# Reviewing replacements in a minibinder for a putative nitroreductase

A tryptophan marks the binding site on the putative nitroreductase TM1586 domain-containing protein. It lies in a strand that offers both backbone hydrogen bonds and nonpolar surface. The starting design, a 64-residue minibinder, rests two helices against the target and runs its tail along this strand.

Target sequence: MQMLDLMKERHSVRQYSDKKIDGDVKTKLDTCVASINEESGLSMQIFYNEPNCFNSMLAHYGKFSNVKNYIAIVGKKEEQEKAGYYGEKLVLKCQELGLNTCWVALTHGKVNVQTKPQQKLLILIALGYGTNTGVAHKSKPIKELCKEDAYPEWFMKGMEAVSLAPTAMNQQKFLFEMKNGQVYAKALRGFYSKIDLGIVKYHFEAVTVHKVR

Starting binder: LEEQMKELERLAERYFKLVEEGTDESLDEAGEVFEEVRKLIEKIKEEHPEMEGLTFKPPIEPNN

A model of the two together, with the target as the first chain:
Amino acid sequence: MQMLDLMKERHSVRQYSDKKIDGDVKTKLDTCVASINEESGLSMQIFYNEPNCFNSMLAHYGKFSNVKNYIAIVGKKEEQEKAGYYGEKLVLKCQELGLNTCWVALTHGKVNVQTKPQQKLLILIALGYGTNTGVAHKSKPIKELCKEDAYPEWFMKGMEAVSLAPTAMNQQKFLFEMKNGQVYAKALRGFYSKIDLGIVKYHFEAVTVHKVR
Amino acid sequence: LEEQMKELERLAERYFKLVEEGTDESLDEAGEVFEEVRKLIEKIKEEHPEMEGLTFKPPIEPNN
């Protein structure tokens, strides 16, 4: 399956079955987490069969049901973009393995996670086998996601991938452009917009094989 | 404590209504409400250590 097809299938899923993540799927997922940690310097930590994280008094407002597995992304407070980039790489790996996911904000991490000095719990990802496949989000027209210009076909294919990316509150507060053959993207002001920027950069780079600055 | 928990529920409900509305103004306000939730949770934990696990974990991407 091509990367863009995985991106089209990926939706936020909040309701999960009791099916455990085990066997070959777990091995591949653990290997991917280890590889990402080595490449990025982040401390991604995956937890299996731990439902207590999502059993708080406020959990029903998110419509989460039967969440038993999650990924904690731990890093330095300034590594929010990196967390988005590599977290989405992991999300799309989960999708390839037949897992569903949901990015989860948090107010405060009192951690069951391990942190080194100067590290913080930046964000969570819920995961498992969904009881549904979710729904596609509404996207702004691509012309609102990049500066007005004439772009090559590969750039526009990258923008299609970007339009499929999850962003906080579906806000899509970023802007792409091309200058002198180089692709640039910046975060606009918004809640979690630096993590959003990492997510959309991964989508663009994974489809086009062009680096985003 | 009971009054603070009722306020948390009110703020959480308001957060999701603002996100569902989806205008630039409502999303800016949703971010402010999230910050209010964060501050109230911190205050509750300081005053009531037995509530150390209290957190608000909304999904980032809304479903339409």
């Amino acid at each position: 399956m091509q990367m863009l097809d995985l991106m089209k299938e990926r939706h936020s899923v909040r309701q999960y079955s009791d099916k455990k993540i085990d066997g070959d799927v777990k091995t591949k997922l653990d290997t991917c987490v280890a590889s990402i940690n080595e490449e990025s310097g982040l401390s991604m930590q995956i937890f299996y069969n731990e439902p207590n994280c999502f059993n708080s008094m406020l959990a029903h407002y998110g419509k989460f049901s039967n969440v038993k597995n999650y990924i904690a992304i731990v890093g330095k407070k300034e590594e929010q973009e990196k967390a988005g980039y590599y977290g989405e790489k992991l999300v799309l790996k989960c999708q390839e393995l037949g897992l569903n996911t949901c990015w989860v904000a948090l107010t405060h991490g009192k951690v069951n996670v391990q942190t080194k000095p100067q590290q913080k719990l930046l964000i969570l990802i819920a995961l498992g086998y969904g009881t549904n496949t979710g729904v596609a989000h509404k996207s702004k027209p691509i012309k609102e996601l990049c500066k007005e210009d004439a772009y090559p076909e590969w750039f526009m294919k990258g923008m299609e991938a970007v339009s499929l990316a999850p962003t906080a509150m579906n806000q899509q507060k970023f802007l792409f452009e091309m200058k002198n053959g180089q692709v640039y993207a910046k975060a606009l002001r918004g809640f979690y917009s630096k993590i959003d920027l990492g997510i959309v950069k991964y989508h663009f780079e994974a489809v086009t094989v062009h680096k985003v600055r | 404590l009971e009054e603070q928990m009722k306020e948390l529920e009110r703020l959480a409900e308001r957060y999701f209504k603002l996100v569902e509305e989806g205008t630039d103004e409502s999303l800016d306000e949703a971010g402010e409400v999230f910050e209010e939730v964060r501050k109230l949770i911190e205050k509750i934990k300081e005053e009531h250590p037995e509530m150390e696990g209290l957190t608000f974990k909304p999904p980032i991407e809304p479903n339409n």

All structures and outcomes here are a prediction model's judgments, with nothing measured in a laboratory. Each trial modifies the best design so far and is compared with it. Replacements come in groups, so their individual effects can only be inferred.

## Trial 1: Glu52Met, Phe56Met, Pro58Glu

These replacements are predicted to destabilize the complex greatly, leaving no reliable pose. Originally, binder Glu52 forms a salt bridge with target Lys110, binder Phe56 lies against target Leu58 and Thr107, and binder Pro58 meets target Ala105. Losing the bridge and putting a charge beside alanine may both hurt.

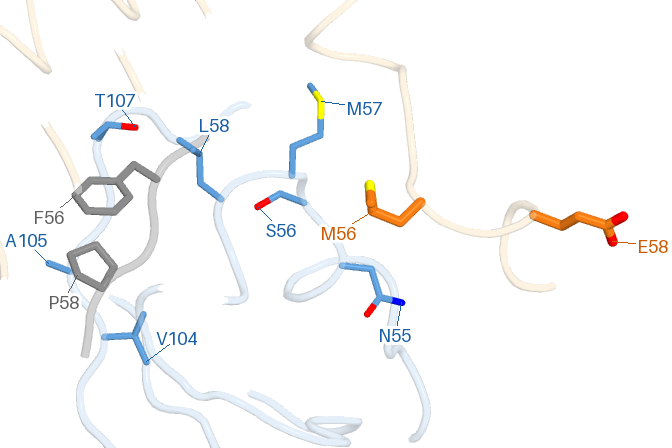
Phe56Met and Pro58Glu are overlaid on the earlier pose near target Leu58, Ala105 and Thr107, with old side chains gray, new ones orange and target residues blue. Throughout, dashed lines are the polar contacts of just the one model drawn; only those that persist from model to model count as bonds in the text.

## Trial 2: Leu27Phe, Gly31Asn, Ile60Val

The variant is a poorer predicted binder, and its placement is uncertain. Binder Ile60 occupies a pocket lined by target residues including Trp103, Ile123 and Tyr192, which the smaller valine may underfill. The other replacements add bulk to the second helix, near target Met169 and Phe191.

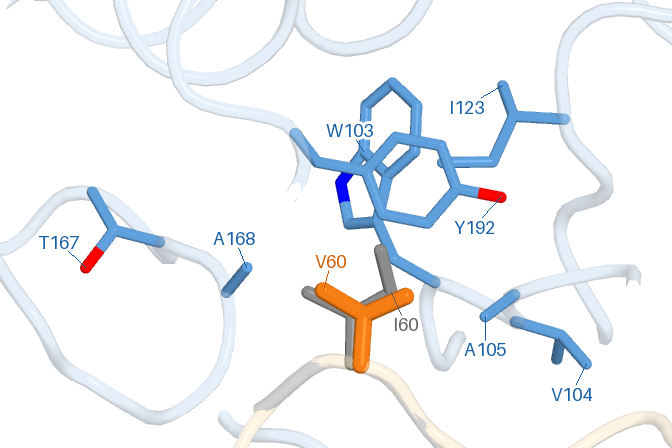
Ile60Val is shown with target Trp103, Ile123 and Tyr192.

## Trial 3: Lys57Val, Pro59Val, Glu61His

The model finds this design less likely to bind and cannot position it confidently. Binder Glu61, in the tail, pairs with target Arg10 and hydrogen-bonds to target Ser12 and His137. Histidine lacks the negative charge suited to that cluster, a plausible cause, although two strand residues also change.

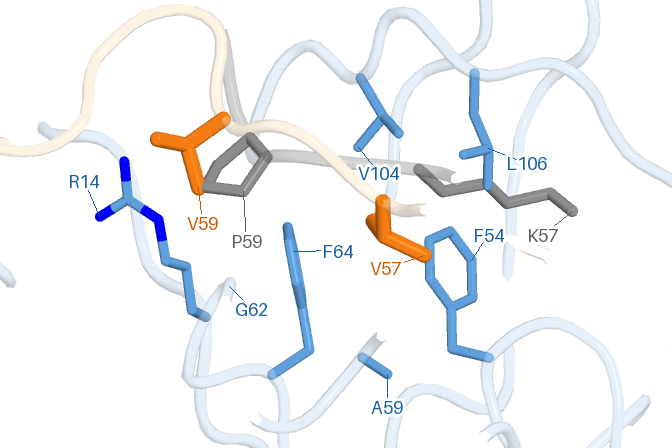
Lys57Val and Pro59Val appear with target Arg14, Phe64 and Val104.

## Trial 4: Gly31Leu, Phe34Ala, Glu42Asp

Weaker binding is predicted, without a dependable structure. Of these second-helix residues, only Phe34 starts with substantial contact, spanning target Ala105, Leu106, Thr107 and Phe191. Alanine probably cannot cover the surface that the ring does.

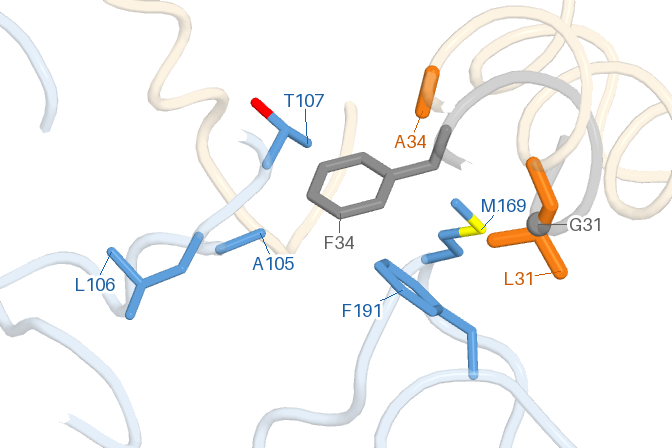
Phe34Ala and Gly31Leu are drawn with target Thr107, Met169 and Phe191.

## Trial 5: Phe16Tyr, Thr55Val, Pro62Phe

This combination is expected to be a much weaker binder, and its pose is unresolved. Valine lacks the hydroxyl through which binder Thr55 bonds to target Thr107. Phenylalanine may also crowd the proline's place beside target Met169 and Asn170, while the binder ring facing target Tyr61 becomes more polar.

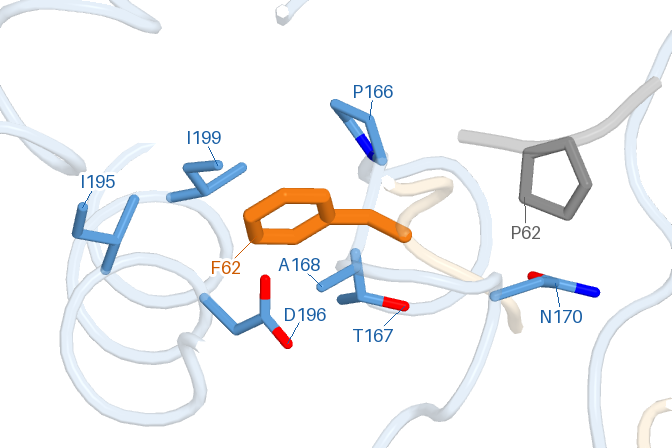
Pro62Phe is overlaid on the earlier pose near target Pro166, Ala168 and Asn170.

## Trial 6: Glu13Met, Asp24Tyr

By the model, binding becomes far less likely, with no trustworthy arrangement. Beforehand, binder Glu13 leans on target Tyr61 and binder Asp24 only grazes target Lys173. Each helix loses a negative charge, but these modest contacts do not explain so large a decline.

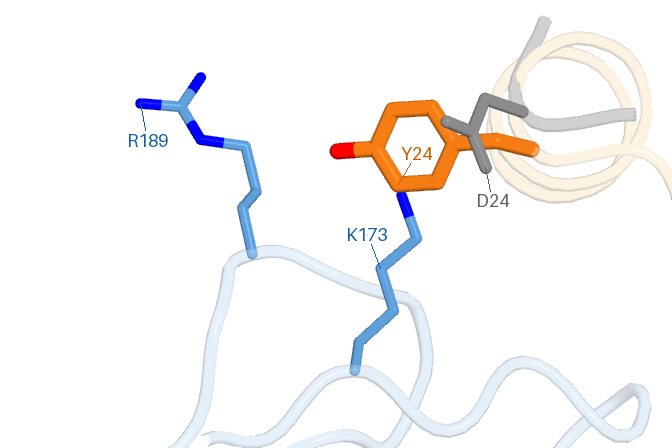
Asp24Tyr is overlaid on the earlier pose near target Lys173 and Arg189.

## Trial 7: Leu27Ile, Thr55Glu

The pair is predicted to stabilize the complex, and both replacements carry forward. In the binder loop before the strand, Glu55 keeps threonine's hydrogen bond to target Thr107 and adds bonds to the backbone of target Thr107 and His108. A longer side chain ending in a carboxylate seems well suited to this loop's backbone amides. Binder Ile27 retains contact with target Met169 but loses Gln171.

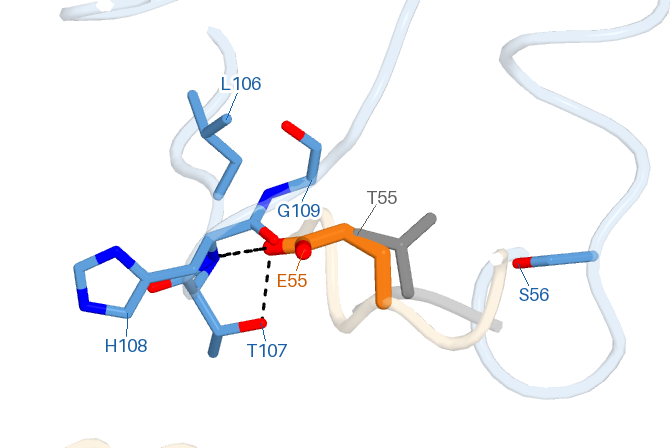
Thr55Glu is shown with target Leu106, Thr107 and His108.

## Trial 8: Gly31Leu, Glu55Ile, Lys57Met

The result is a far poorer predicted binder that the model cannot place reliably. Isoleucine has no side-chain acceptor to maintain binder Glu55's bonds with target Thr107 and His108. Added bulk near target Phe191, or the loss of the lysine touching target Leu124, could contribute.

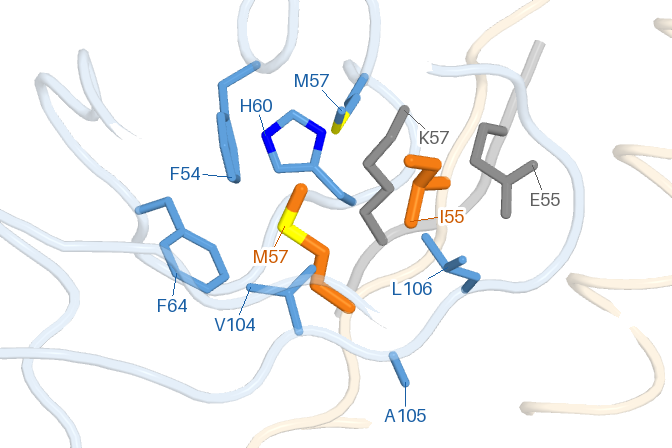
Glu55Ile and Lys57Met appear with target Phe54, Phe64 and Leu106.

## Trial 9: Ile27Leu, Glu55Asp, Phe56Ile

This design is predicted to bind more weakly, in an uncertain orientation. Aspartate keeps the charge but is one methylene shorter, so it may fall short of the backbone of target Thr107 and His108. The binder also loses its ring against target Leu58 and regains its original leucine near target Met169, so reach is not tested alone.

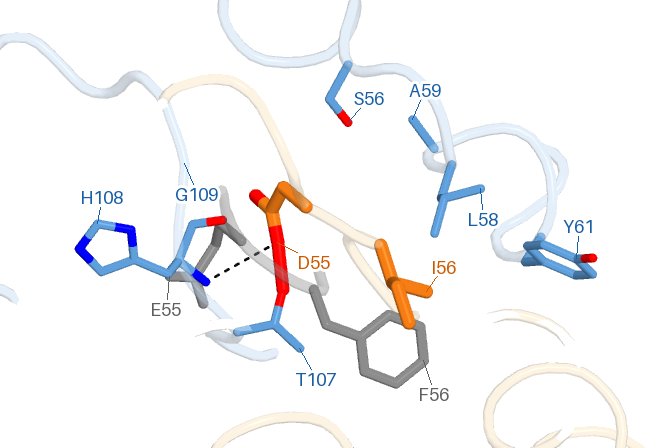
Glu55Asp and Phe56Ile are drawn with target Leu58, Thr107 and His108.

## Trial 10: Ala12Ile, Pro58Leu

Predicted binding is essentially unchanged, and neither replacement is kept. Binder Ile12, in the first helix, reaches target Leu58 as well as Tyr61. The binder's new leucine preserves proline's backbone bond with target Ala105, suggesting that this pairing does not require proline.

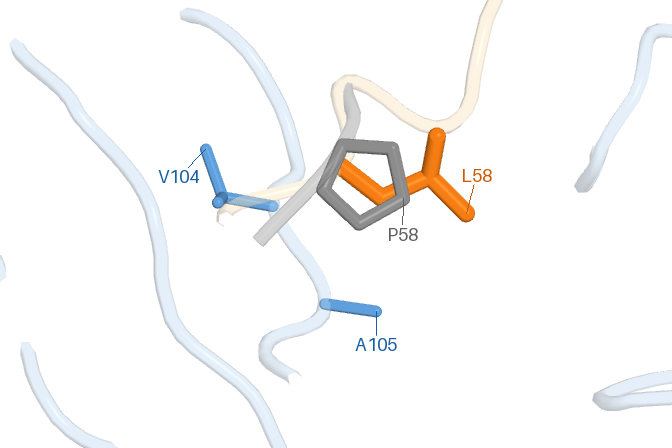
Pro58Leu is shown with target Val104 and Ala105.

## Trial 11: Phe56Leu, Pro58Leu, Ile60Tyr

Tighter binding is predicted, and all three replacements are kept. Like isoleucine, binder Tyr60 sits against target Trp103 and Ile123, but it also hydrogen-bonds to target Asp196. The pocket apparently suits a ring with a polar tip. Binder Leu56 touches target Leu58 and Tyr61, while binder Leu58 maintains the backbone bond to target Ala105.

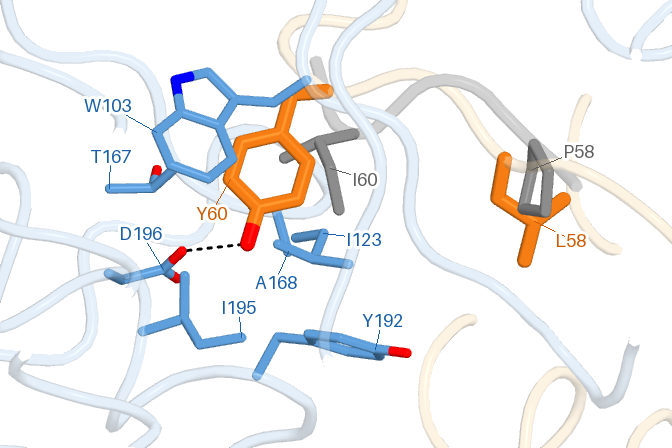
Ile60Tyr and Pro58Leu appear with target Trp103, Ile123 and Asp196.

## Trial 12: Leu8Tyr, Glu20Arg, Glu55Gln

The variant is expected to be a weaker binder. Binder Gln55 still bonds to target His108's backbone but loses the bonds to Thr107 and Gly109, suggesting that a neutral amide substitutes poorly for carboxylate. Reversing binder Glu20's charge removes a salt bridge with target Lys63. Binder Tyr8 keeps leucine's contact with target Leu58.

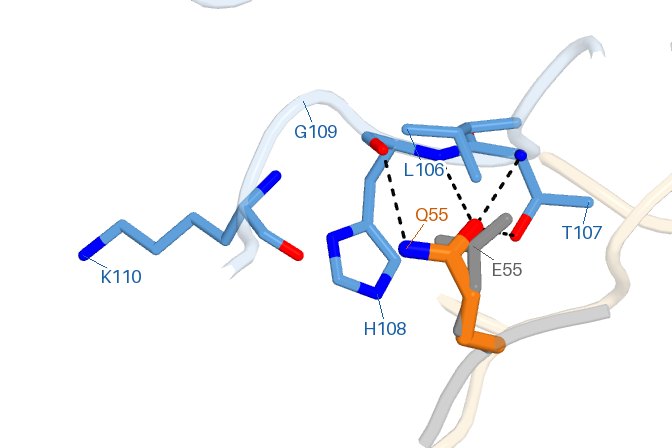
Glu55Gln is drawn with target Thr107, His108 and Gly109.

## Trial 13: Gly31Thr, Lys57Val, Asn64Gln

This is a better predicted binder and becomes the best design so far. Binder Val57 nestles among target Phe54, Met57, Leu58, Ala59, Phe64, Val104 and Leu106, and bonds backbone to backbone with target Leu58. These nonpolar surroundings plausibly prefer a compact, strand-favoring valine to lysine, which suggests that trial 3 suffered from its other replacements. Binder Thr31 gains packing against target Phe191, while binder Gln64 loses asparagine's bonds to target Ser12 and Arg14.

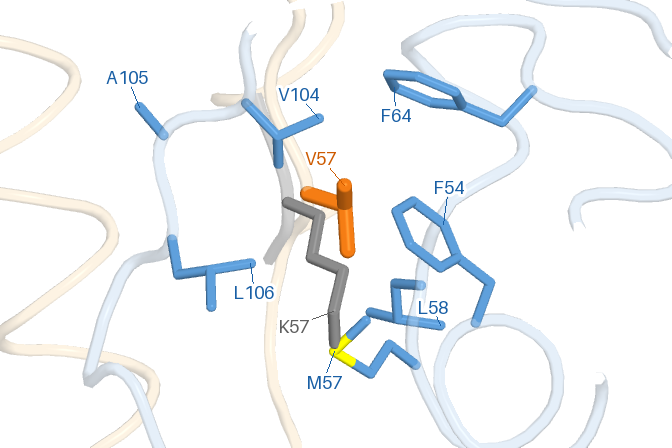
Lys57Val is shown with target Phe54, Phe64, Val104 and Leu106.

## Trial 14: Glu52Phe, Pro62Arg

Together these are predicted to destabilize the complex severely. Binder Phe52 gives up the salt bridge to target Lys110 and finds no lasting partner. Binder Arg62 touches target Asn170, but the bridge from binder Asp28 to target Lys173 disappears. Lost charge pairing may account for the decline.

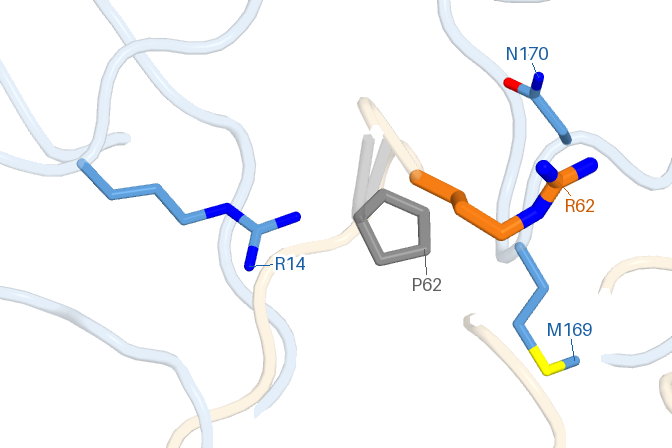
Pro62Arg appears with target Arg14, Met169 and Asn170.

## Trial 15: Val37Tyr, Val57Glu, Glu61Lys

The model considers this variant much less likely to bind and settles on no clear pose. In the previous arrangement, binder Glu57 would bury a charge among nonpolar residues, and binder Lys61 would face the like charge of target Arg10. Either could be costly. Binder Val37 had only marginal contact with target Thr107.

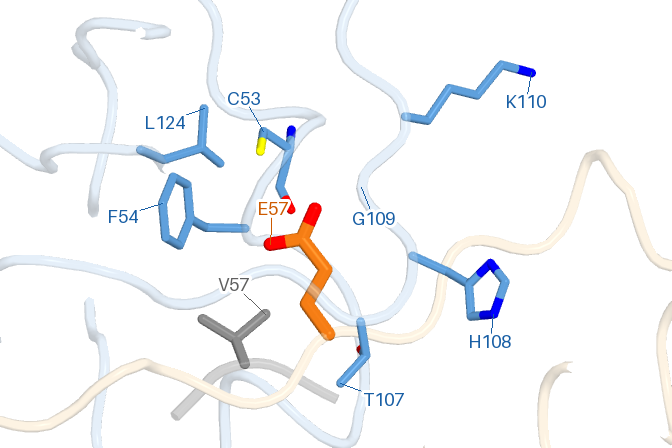
Val57Glu is drawn with target Cys53, Phe54 and Leu124.

## Trial 16: Glu42Trp, Glu61Asn

Far weaker binding is predicted. Binder Trp42 rests on target His108, as glutamate does. Binder Asn61, shorter and neutral, loses the salt bridge to target Arg10 and the hydrogen bonds to target Ser12 and His137, making it the likelier cause.

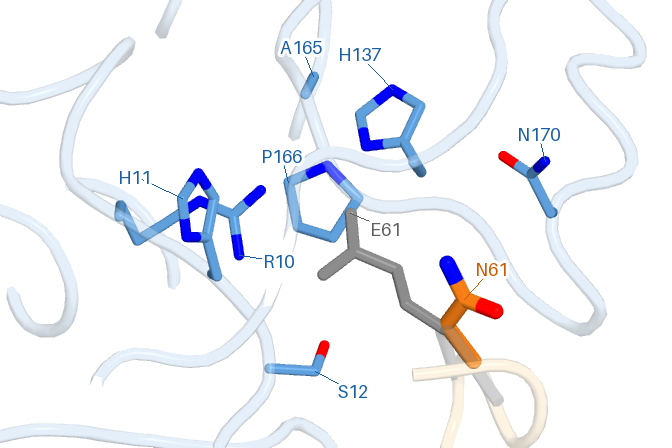
Glu61Asn is shown with target Arg10, Ser12 and His137.

## Trial 17: Ala12Val, Thr31Gly, Glu55Asn

These replacements give a poorer predicted binder. Binder Glu55 bonds to the target backbone from Thr107 through Lys110, whereas asparagine keeps only the Gly109 bond of that set, again suggesting that length and charge matter. Binder Gly31 loses most contact with target Phe191, and binder Val12 stays against target Tyr61.

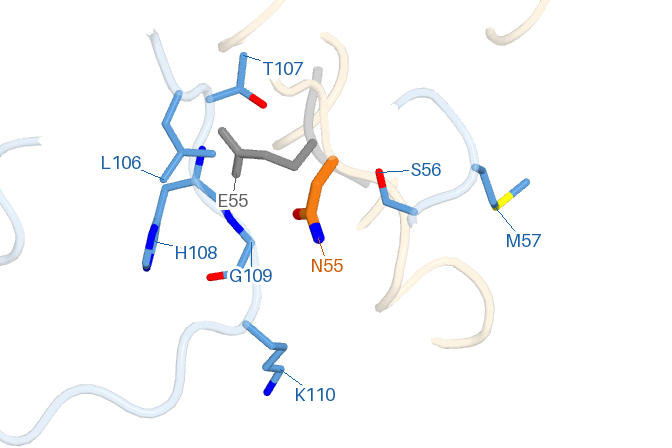
Glu55Asn appears with target Thr107, His108, Gly109 and Lys110.

## The replacements carried forward

The best design overall comes from trial 13 and carries Leu27Ile, Gly31Thr, Thr55Glu, Phe56Leu, Lys57Val, Pro58Leu, Ile60Tyr and Asn64Gln. It is predicted to bind far more tightly than the starting design, with a confidently modelled interface.

Final binder: LEEQMKELERLAERYFKLVEEGTDESIDEATEVFEEVRKLIEKIKEEHPEMEGLELVLPYEPNQ

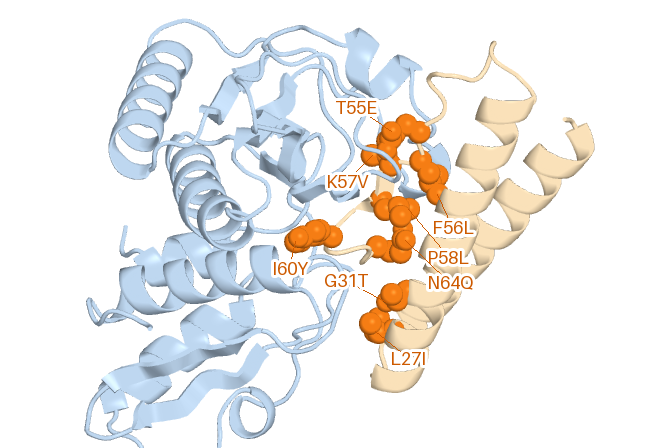
The final complex shows the target in pale blue, the binder in pale orange and side chains that differ from the start as orange spheres.

The predictions favor a binder whose tail pairs with the target's Trp103 strand and carries much of the interface through four side chains. These are glutamate at 55 for the target's Thr107 to Lys110 loop, a compact nonpolar residue at 57 near target Phe54 and Phe64, tyrosine at 60 reaching target Asp196, and glutamate at 61 facing target Arg10. Binder position 58 accepts proline or leucine.

Supporting contacts come from binder Thr31 and Phe34 on target Phe191, binder Phe16 on target Tyr61, and binder Asp28 and Glu52 opposite target lysines. Although no replacement is tested alone, the predictions argue against shortening or neutralizing the glutamates at binder positions 55 and 61, placing charge at 57 or 58, shrinking 34 or 60, and putting a bulky residue at 62.